The target is the SUKH-3 immunity protein from Actinomycetes.

Target sequence: MAGSNSPILGDDPSVERALRQAGWTPGRRIDVTTWISMLEQAGYEMHDTALRVWAEFGNLRIRSSEGCDPPSNLMIDPADGCIDSVEECRTLSDNLSMRYFPLGMWSNQFRCYIGADSSVVAASVDTIWRLGPTFADALHYVVEGDETSSHEEIVTWLQPGPPRRKK

Starting minibinder: MDREERRKRRREYREIQKEIVKEFLEDNKGLDDDDLREAYRELHRASRRLFYEADEALEERVRRRR

Here is the predicted structure of the unmutated complex.
Amino acid sequence: MAGSNSPILGDDPSVERALRQAGWTPGRRIDVTTWISMLEQAGYEMHDTALRVWAEFGNLRIRSSEGCDPPSNLMIDPADGCIDSVEECRTLSDNLSMRYFPLGMWSNQFRCYIGADSSVVAASVDTIWRLGPTFADALHYVVEGDETSSHEEIVTWLQPGPPRRKK
Amino acid sequence: MDREERRKRRREYREIQKEIVKEFLEDNKGLDDDDLREAYRELHRASRRLFYEADEALEERVRRRR
Repeated sequence: MAGSNSPILGDDPSVERALRQAGWTPGRRIDVTTWISMLEQAGYEMHDTALRVWAEFGNLRIRSSEGCDPPSNLMIDPADGCIDSVEECRTLSDNLSMRYFPLGMWSNQFRCYIGADSSVVAASVDTIWRLGPTFADALHYVVEGDETSSHEEIVTWLQPGPPRRKK
Repeated sequence: MDREERRKRRREYREIQKEIVKEFLEDNKGLDDDDLREAYRELHRASRRLFYEADEALEERVRRRR
């Protein structure tokens, strides 16, 4: 049986540990047909990048390590996370020039999307968080965090435009 | 808890978050860009911690049922 490695994952022991604690094993595959039906009815298009991630990692709640501050988790349930947010996804896709697709919820607060290039962004209200340039990198950020750089960005309605003046 | 109830709770949380962000922006509209970014980062980190802790407490109650 193949599946001792995931082509989606890198070689990252902390991510693998978090995934196994969530119930992942090499070769994991779930049936995603209900999600495809639900999300197409909501107005989403499907893409192989998202479908592969759902099939291998769907229904997992991936938790941050004890040292991560603030703690976080990623729940990979694209319908539960994103069924109501087609227009948000389209807005993100247009503004970030990437085709995004549903992924789930980050820390039960941010809706999470995966791009055709496997990048992962989370969004809430007027902030986006770039969790990683690949799904594997996004899992690393969820699990370990990153205190050395900022991943949050104010979106365009607060955009870094002309310098603001104090009242 | 079924999926529809969970989504309802998330919509309620998101409405609370919208109000917090709206009030934050109004209260801080006089800050320069750097101060605003830092204050916003702090708000979002605190918000993430609060909602994470609430979510964990709910899941713990569900897990204790037999």

Every structure and outcome here is a computed prediction, untested by experiment.

## Design 1

Q: The starting binder, our first incumbent, has no reliable placement on the target, so R41 and R48 in its second helix have no known partners. Should R41M+R48E be avoided?

A: Yes, predicted binding drops. The variant cannot be placed either, leaving no contacts to explain why.

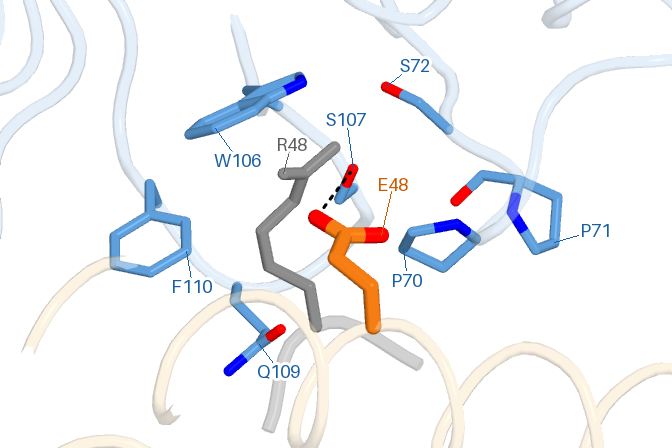
R48E near target P70, W106 and F110, with the old side chain gray, the new one orange and target residues blue. The close-ups each come from a single predicted structure, whose polar contacts are dashed; a bond that most other predictions lack is treated as absent in the text.

## Design 2

Q: Binder Y40, also in helix 2, likewise lacks known partners. If Y40H+R48M were made, would binding suffer?

A: No, it is predicted to improve, and this becomes the incumbent. H40 hydrogen-bonds to target D126 and touches T127, while M48 rests against target P70 and W106. Flexible, nonpolar methionine plausibly suits those rings better than a charged side chain, though either edit could be responsible.

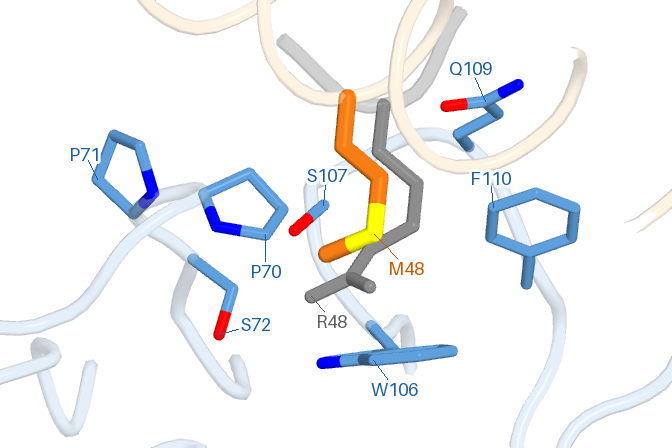
R48M near target P70, W106 and F110.

## Design 3

Q: Binder L25, in helix 1, makes no lasting contact, and R41 grazes target W129 and E153. Is L25F+R41K worse at binding than the incumbent?

A: Yes, it is predicted to be worse, and its placement becomes uncertain. The sparse original contacts do not explain this.

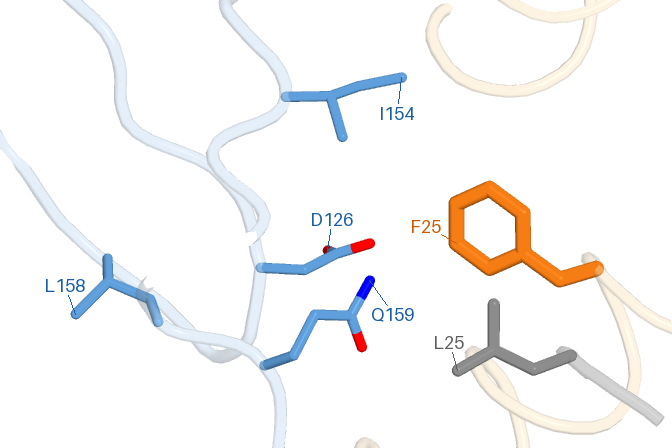
L25F near target D126, L158 and Q159.

## Design 4

Q: Binder R3 forms salt bridges with target D77 and D80, D33 has no steady partner, and Y52 leans on target P71. Should R3S+D33E+Y52R be avoided?

A: Yes, modelled binding drops, with no dependable placement. Shrinking position 3 and removing the ring at 52 may both cost useful contact.

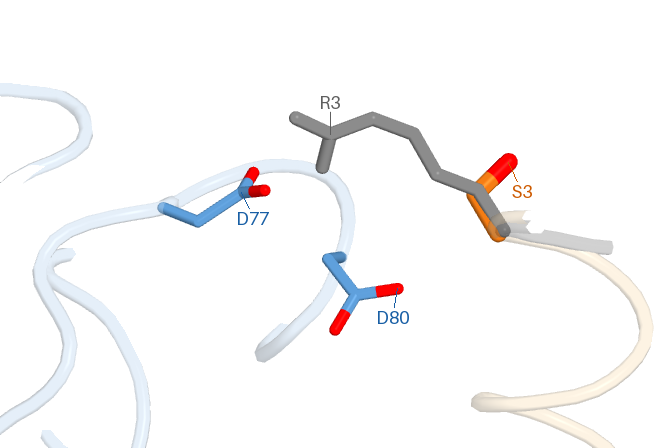
R3S near target D77 and D80.

## Design 5

Q: Binder R49 pairs with target D69, while D33 is unengaged. If D33H+R49E were made, would binding suffer?

A: Yes, it is expected to suffer, and the binder no longer settles clearly. Replacing a salt bridge with neighbouring negative charges is a plausible cause.

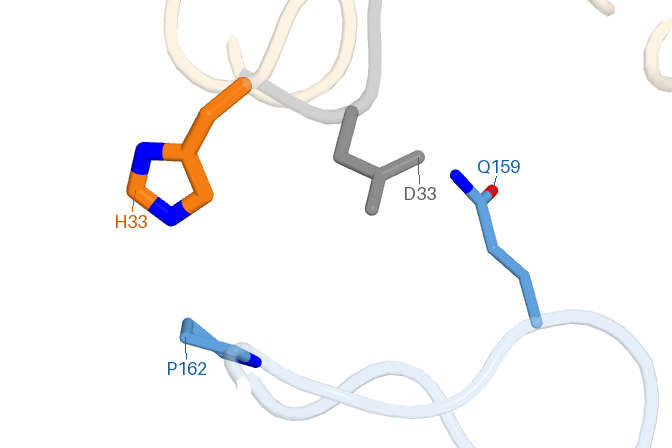
D33H, overlaid on the earlier design's pose, near target Q159 and P162.

## Design 6

Q: Binder R14 bridges to target E88 and lies against V125 and the like-charged R111. Binder Q17 also touches V125. Is R14W+Q17L worse than the incumbent?

A: Yes, predicted binding is weaker and the placement is unresolved. Two hydrophobic side chains may fit poorly beside this partly charged surface.

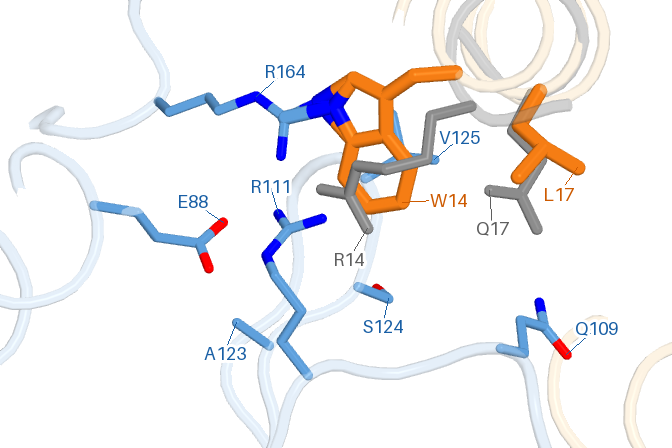
R14W+Q17L near target E88, R111 and V125.

## Design 7

Q: Binder R3 pairs with target D77 and D80, L25 is unengaged, and Y52 touches target P71. Should R3Y+L25K+Y52F be avoided?

A: No, predicted binding rises sharply, giving a new incumbent in a shifted pose. Y3 lies against target A79 and I83 and hydrogen-bonds to the A79 backbone. K25 forms a salt bridge with target D126 and a hydrogen bond with Q159, while F52 covers target P71, S72 and N73.

Binder R6 takes over the D77 bridge, although several bonds to target D80 disappear. Tyrosine's combination of ring and hydroxyl may suit its site, but the edits share the credit.

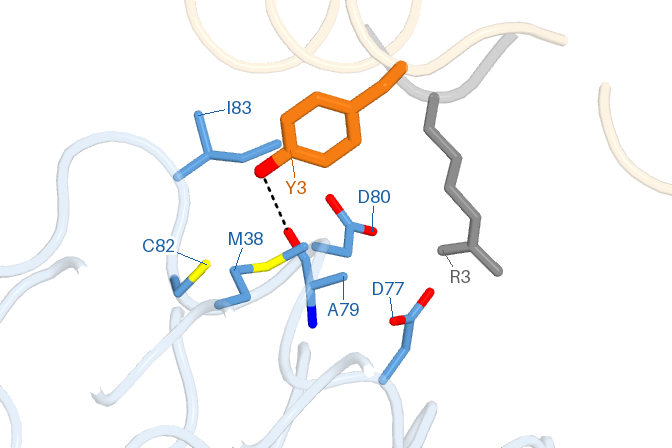
R3Y near target D77, A79, D80 and I83.

## Design 8

Q: Binder Y3 contacts target A79 and I83, and M48 contacts target P70 and W106. If Y3I+M48I were made, would binding suffer?

A: Yes, the predicted loss is large. I3 makes no steady contact. I48 keeps target W106 and gains F110 and W129, but leaves P70. Shorter, branched isoleucine may lack the reach these sites need.

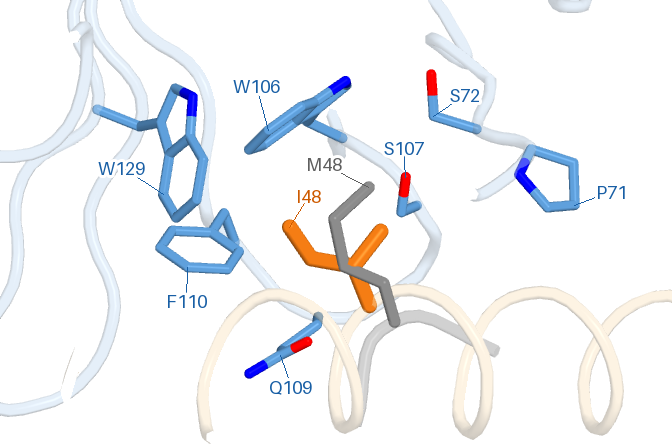
M48I near target W106, F110 and W129.

## Design 9

Q: Binder R11 bridges to target D84, and F52 spans target P71, S72 and N73. Is R11F+F52W worse than the incumbent?

A: Yes, it is computed to be worse. F11 finds no partner, though binder R7 picks up D84. W52 loses target N73, and binder R6 and R10 leave target I83. The larger ring apparently adds no useful coverage.

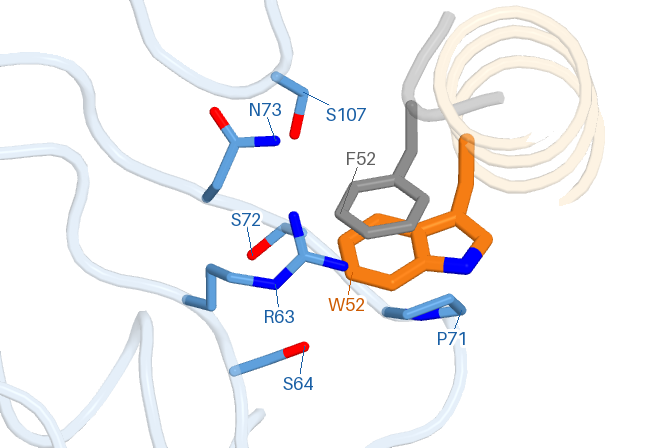
F52W near target P71, S72 and N73.

## Design 10

Q: Binder R10 bridges to target D80, hydrogen-bonds to N108 and touches I83 and M105. Binder Y3 meets target A79 and I83, and R11 pairs with target D84. Should Y3I+R10E+R11V be avoided?

A: Yes, predicted binding falls steeply. I3 and V11 are unengaged, and E10 trades arginine's network for a bridge to target R111, probably a poor exchange. Both designs containing Y3I fare much worse, though neither isolates it.

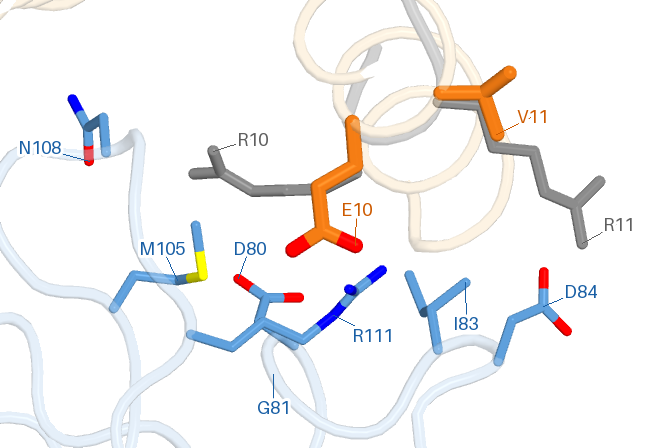
R10E+R11V near target D80, D84, N108 and R111.

## Design 11

Q: Binder Q17 hydrogen-bonds to target Q109 and S124, K18 brushes target V125, and R45 bonds to target D69 and touches P70. If Q17Y+K18Y+R45Y were made, would binding suffer?

A: No, it is predicted to hold roughly steady, and the incumbent stays. In a shifted pose, Y17, Y18 and Y45 rest against target Q109, R111 and W129, respectively. Ring packing may offset the lost polar bonds.

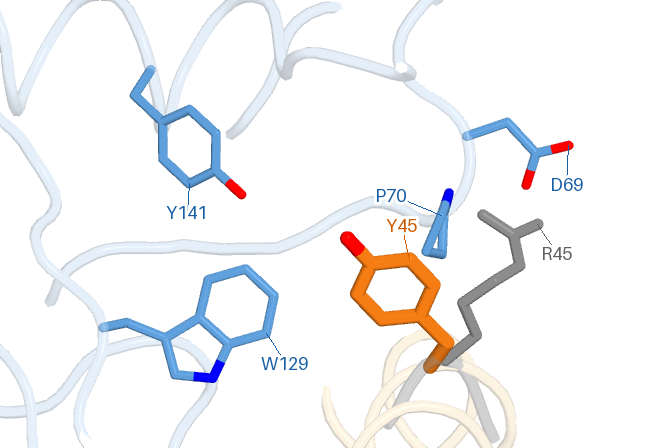
R45Y near target D69, P70 and W129.

## Design 12

Q: Binder R10 links target D80, I83, M105 and N108. Binder R49 and E56 bridge to target D69 and R63, respectively. Is R10M+R49L+E56S worse than the incumbent?

A: Yes, it is predicted to be far worse, with no reliable placement. Removing charge pairs from both helices at once probably leaves too little to orient the binder.

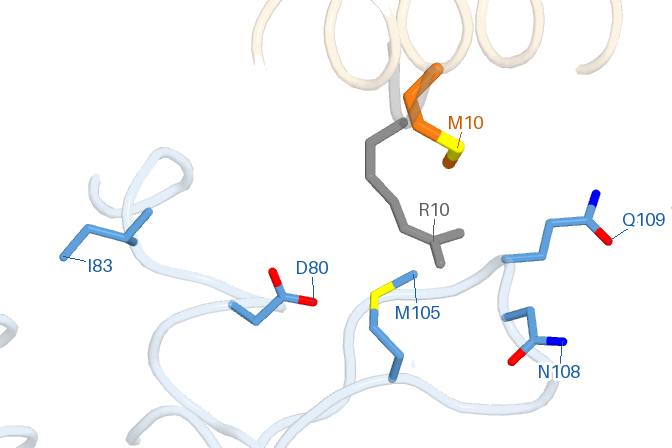
R10M near target D80, I83, M105 and N108.

## Design 13

Q: Binder R14 pairs with target E88 and touches V125, but sits near positive R111. Binder D33 is unengaged, and R41 skims target S149. Should R14D+D33N+R41H be avoided?

A: No, it boosts predicted binding and becomes the incumbent. D14 bridges to target R111, despite nearby negative D84. N33 hydrogen-bonds to the target Q159 backbone, and H41 bonds to target E153 and touches R164. Binder K25 loses its bridge to target D126. Turning repulsion with R111 into attraction may help, but so may the new hydrogen bonds.

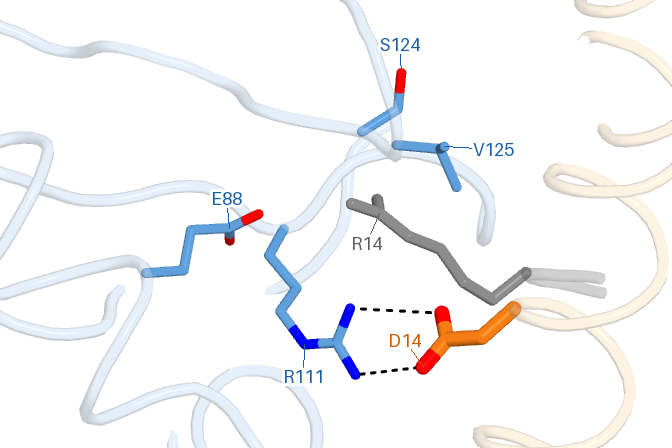
R14D near target E88, R111 and V125.

## Design 14

Q: Binder Y13 touches target N108, and V21 touches target D126. Binder R37 lies along target L158 and G161, its backbone bonding to R164. If Y13N+V21I+R37F were made, would binding suffer?

A: No, modelled binding is about level, so the incumbent remains. N13 hydrogen-bonds to the target N108 backbone, I21 keeps D126, and F37 spreads over target E153, V155, L158, P160 and G161. The broader contact brings no evident net gain.

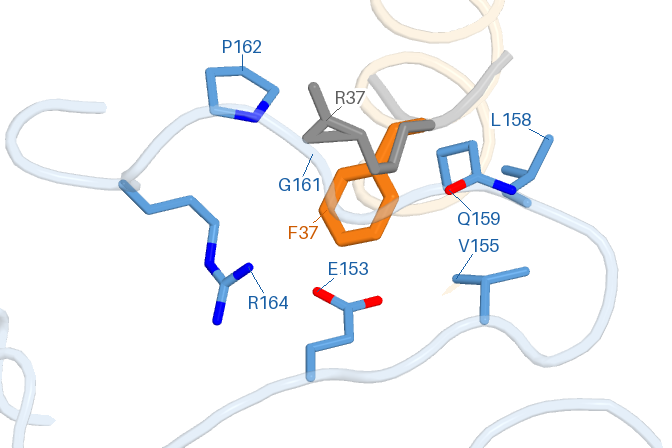
R37F near target E153, V155, L158 and G161.

## Design 15

Q: Binder V21 touches target D126, and S47 hydrogen-bonds to target Q109. Is V21I+S47L worse than the incumbent?

A: Yes, it is predicted to be worse. I21 adds contact with target W157, but L47 has no steady partner. Since V21I also appears in the neutral design 14, losing serine's hydrogen bond is the likelier cause.

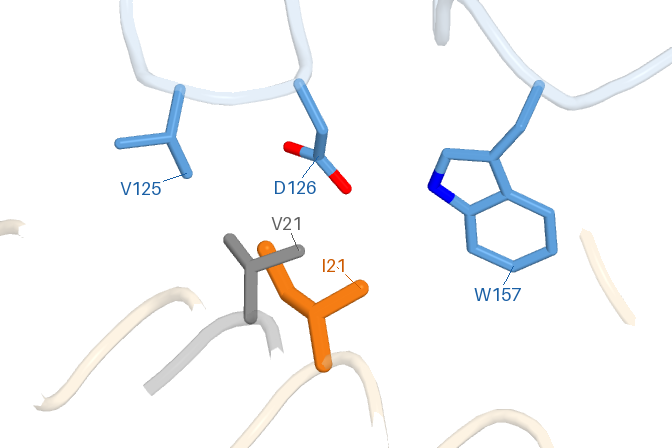
V21I near target V125, D126 and W157.

## Design 16

Q: Binder Y13 touches target N108, and D14 pairs with target R111. Binder E56 rests against and bridges to target R63 while hydrogen-bonding to N73. Should Y13M+D14N+E56D be avoided?

A: Yes, predicted binding drops, and these edits are discarded. M13 keeps target N108, but neutral N14 loses the salt bridge and merely brushes target V125. D56 retains only its bridge to target R63. Lost charge at 14 and shorter reach at 56 may both matter.

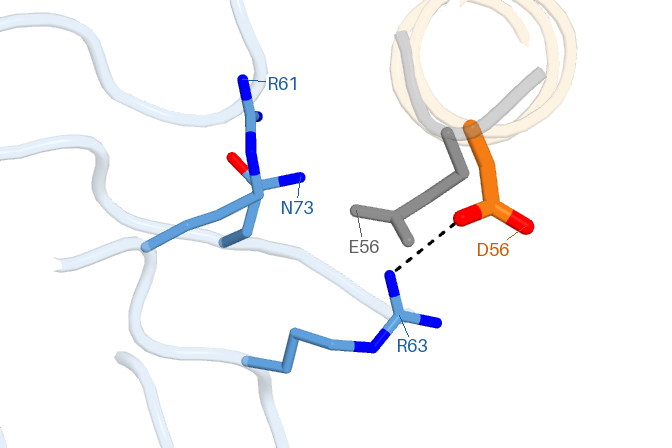
E56D near target R61, R63 and N73.

## What this target wants

Design 13 is the best overall, with a confidently modelled interface and far better predicted binding than the start. It carries R3Y+R14D+L25K+D33N+Y40H+R41H+R48M+Y52F.

Final binder: MDYEERRKRRREYDEIQKEIVKEFKEDNKGLDNDDLREAHHELHRASMRLFFEADEALEERVRRRR

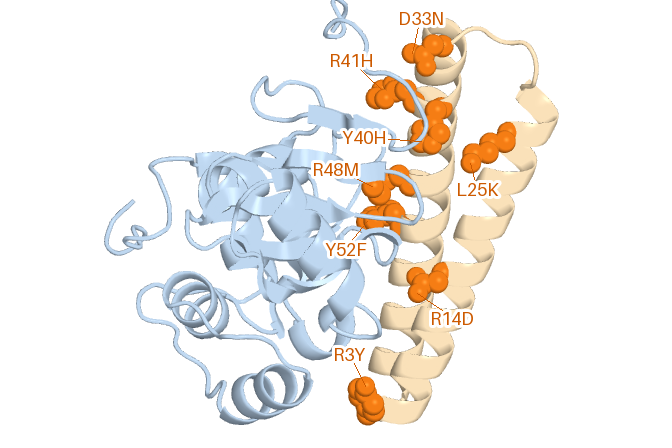
The final complex, with the target pale blue, the binder pale orange and side chains changed from the start as orange spheres.

On binder helix 1, the predictions favor tyrosine at 3 against target I83, arginines at 6, 10 and 11 facing target D77, D80 and D84, and aspartate at 14 facing target R111. Binder F24 and K25 rest against target W157.

On helix 2, they favor methionine at 48 against target P70, W106 and F110, and phenylalanine at 52 over target P71 to N73. Polar partners surround these: binder N33 for target Q159, H40 for D126, H41 for E153, S47 for Q109, R49 for D69, and long, acidic E56 for R63. Positions 17, 18, 37 and 45 appear to tolerate aromatic rings.

Because edits always come in groups, these preferences are inferences. The predictions argue against isoleucine at 3 or 48, tryptophan at 52, leucine at 47, and removing the charges at 10, 11, 14, 49 and 56.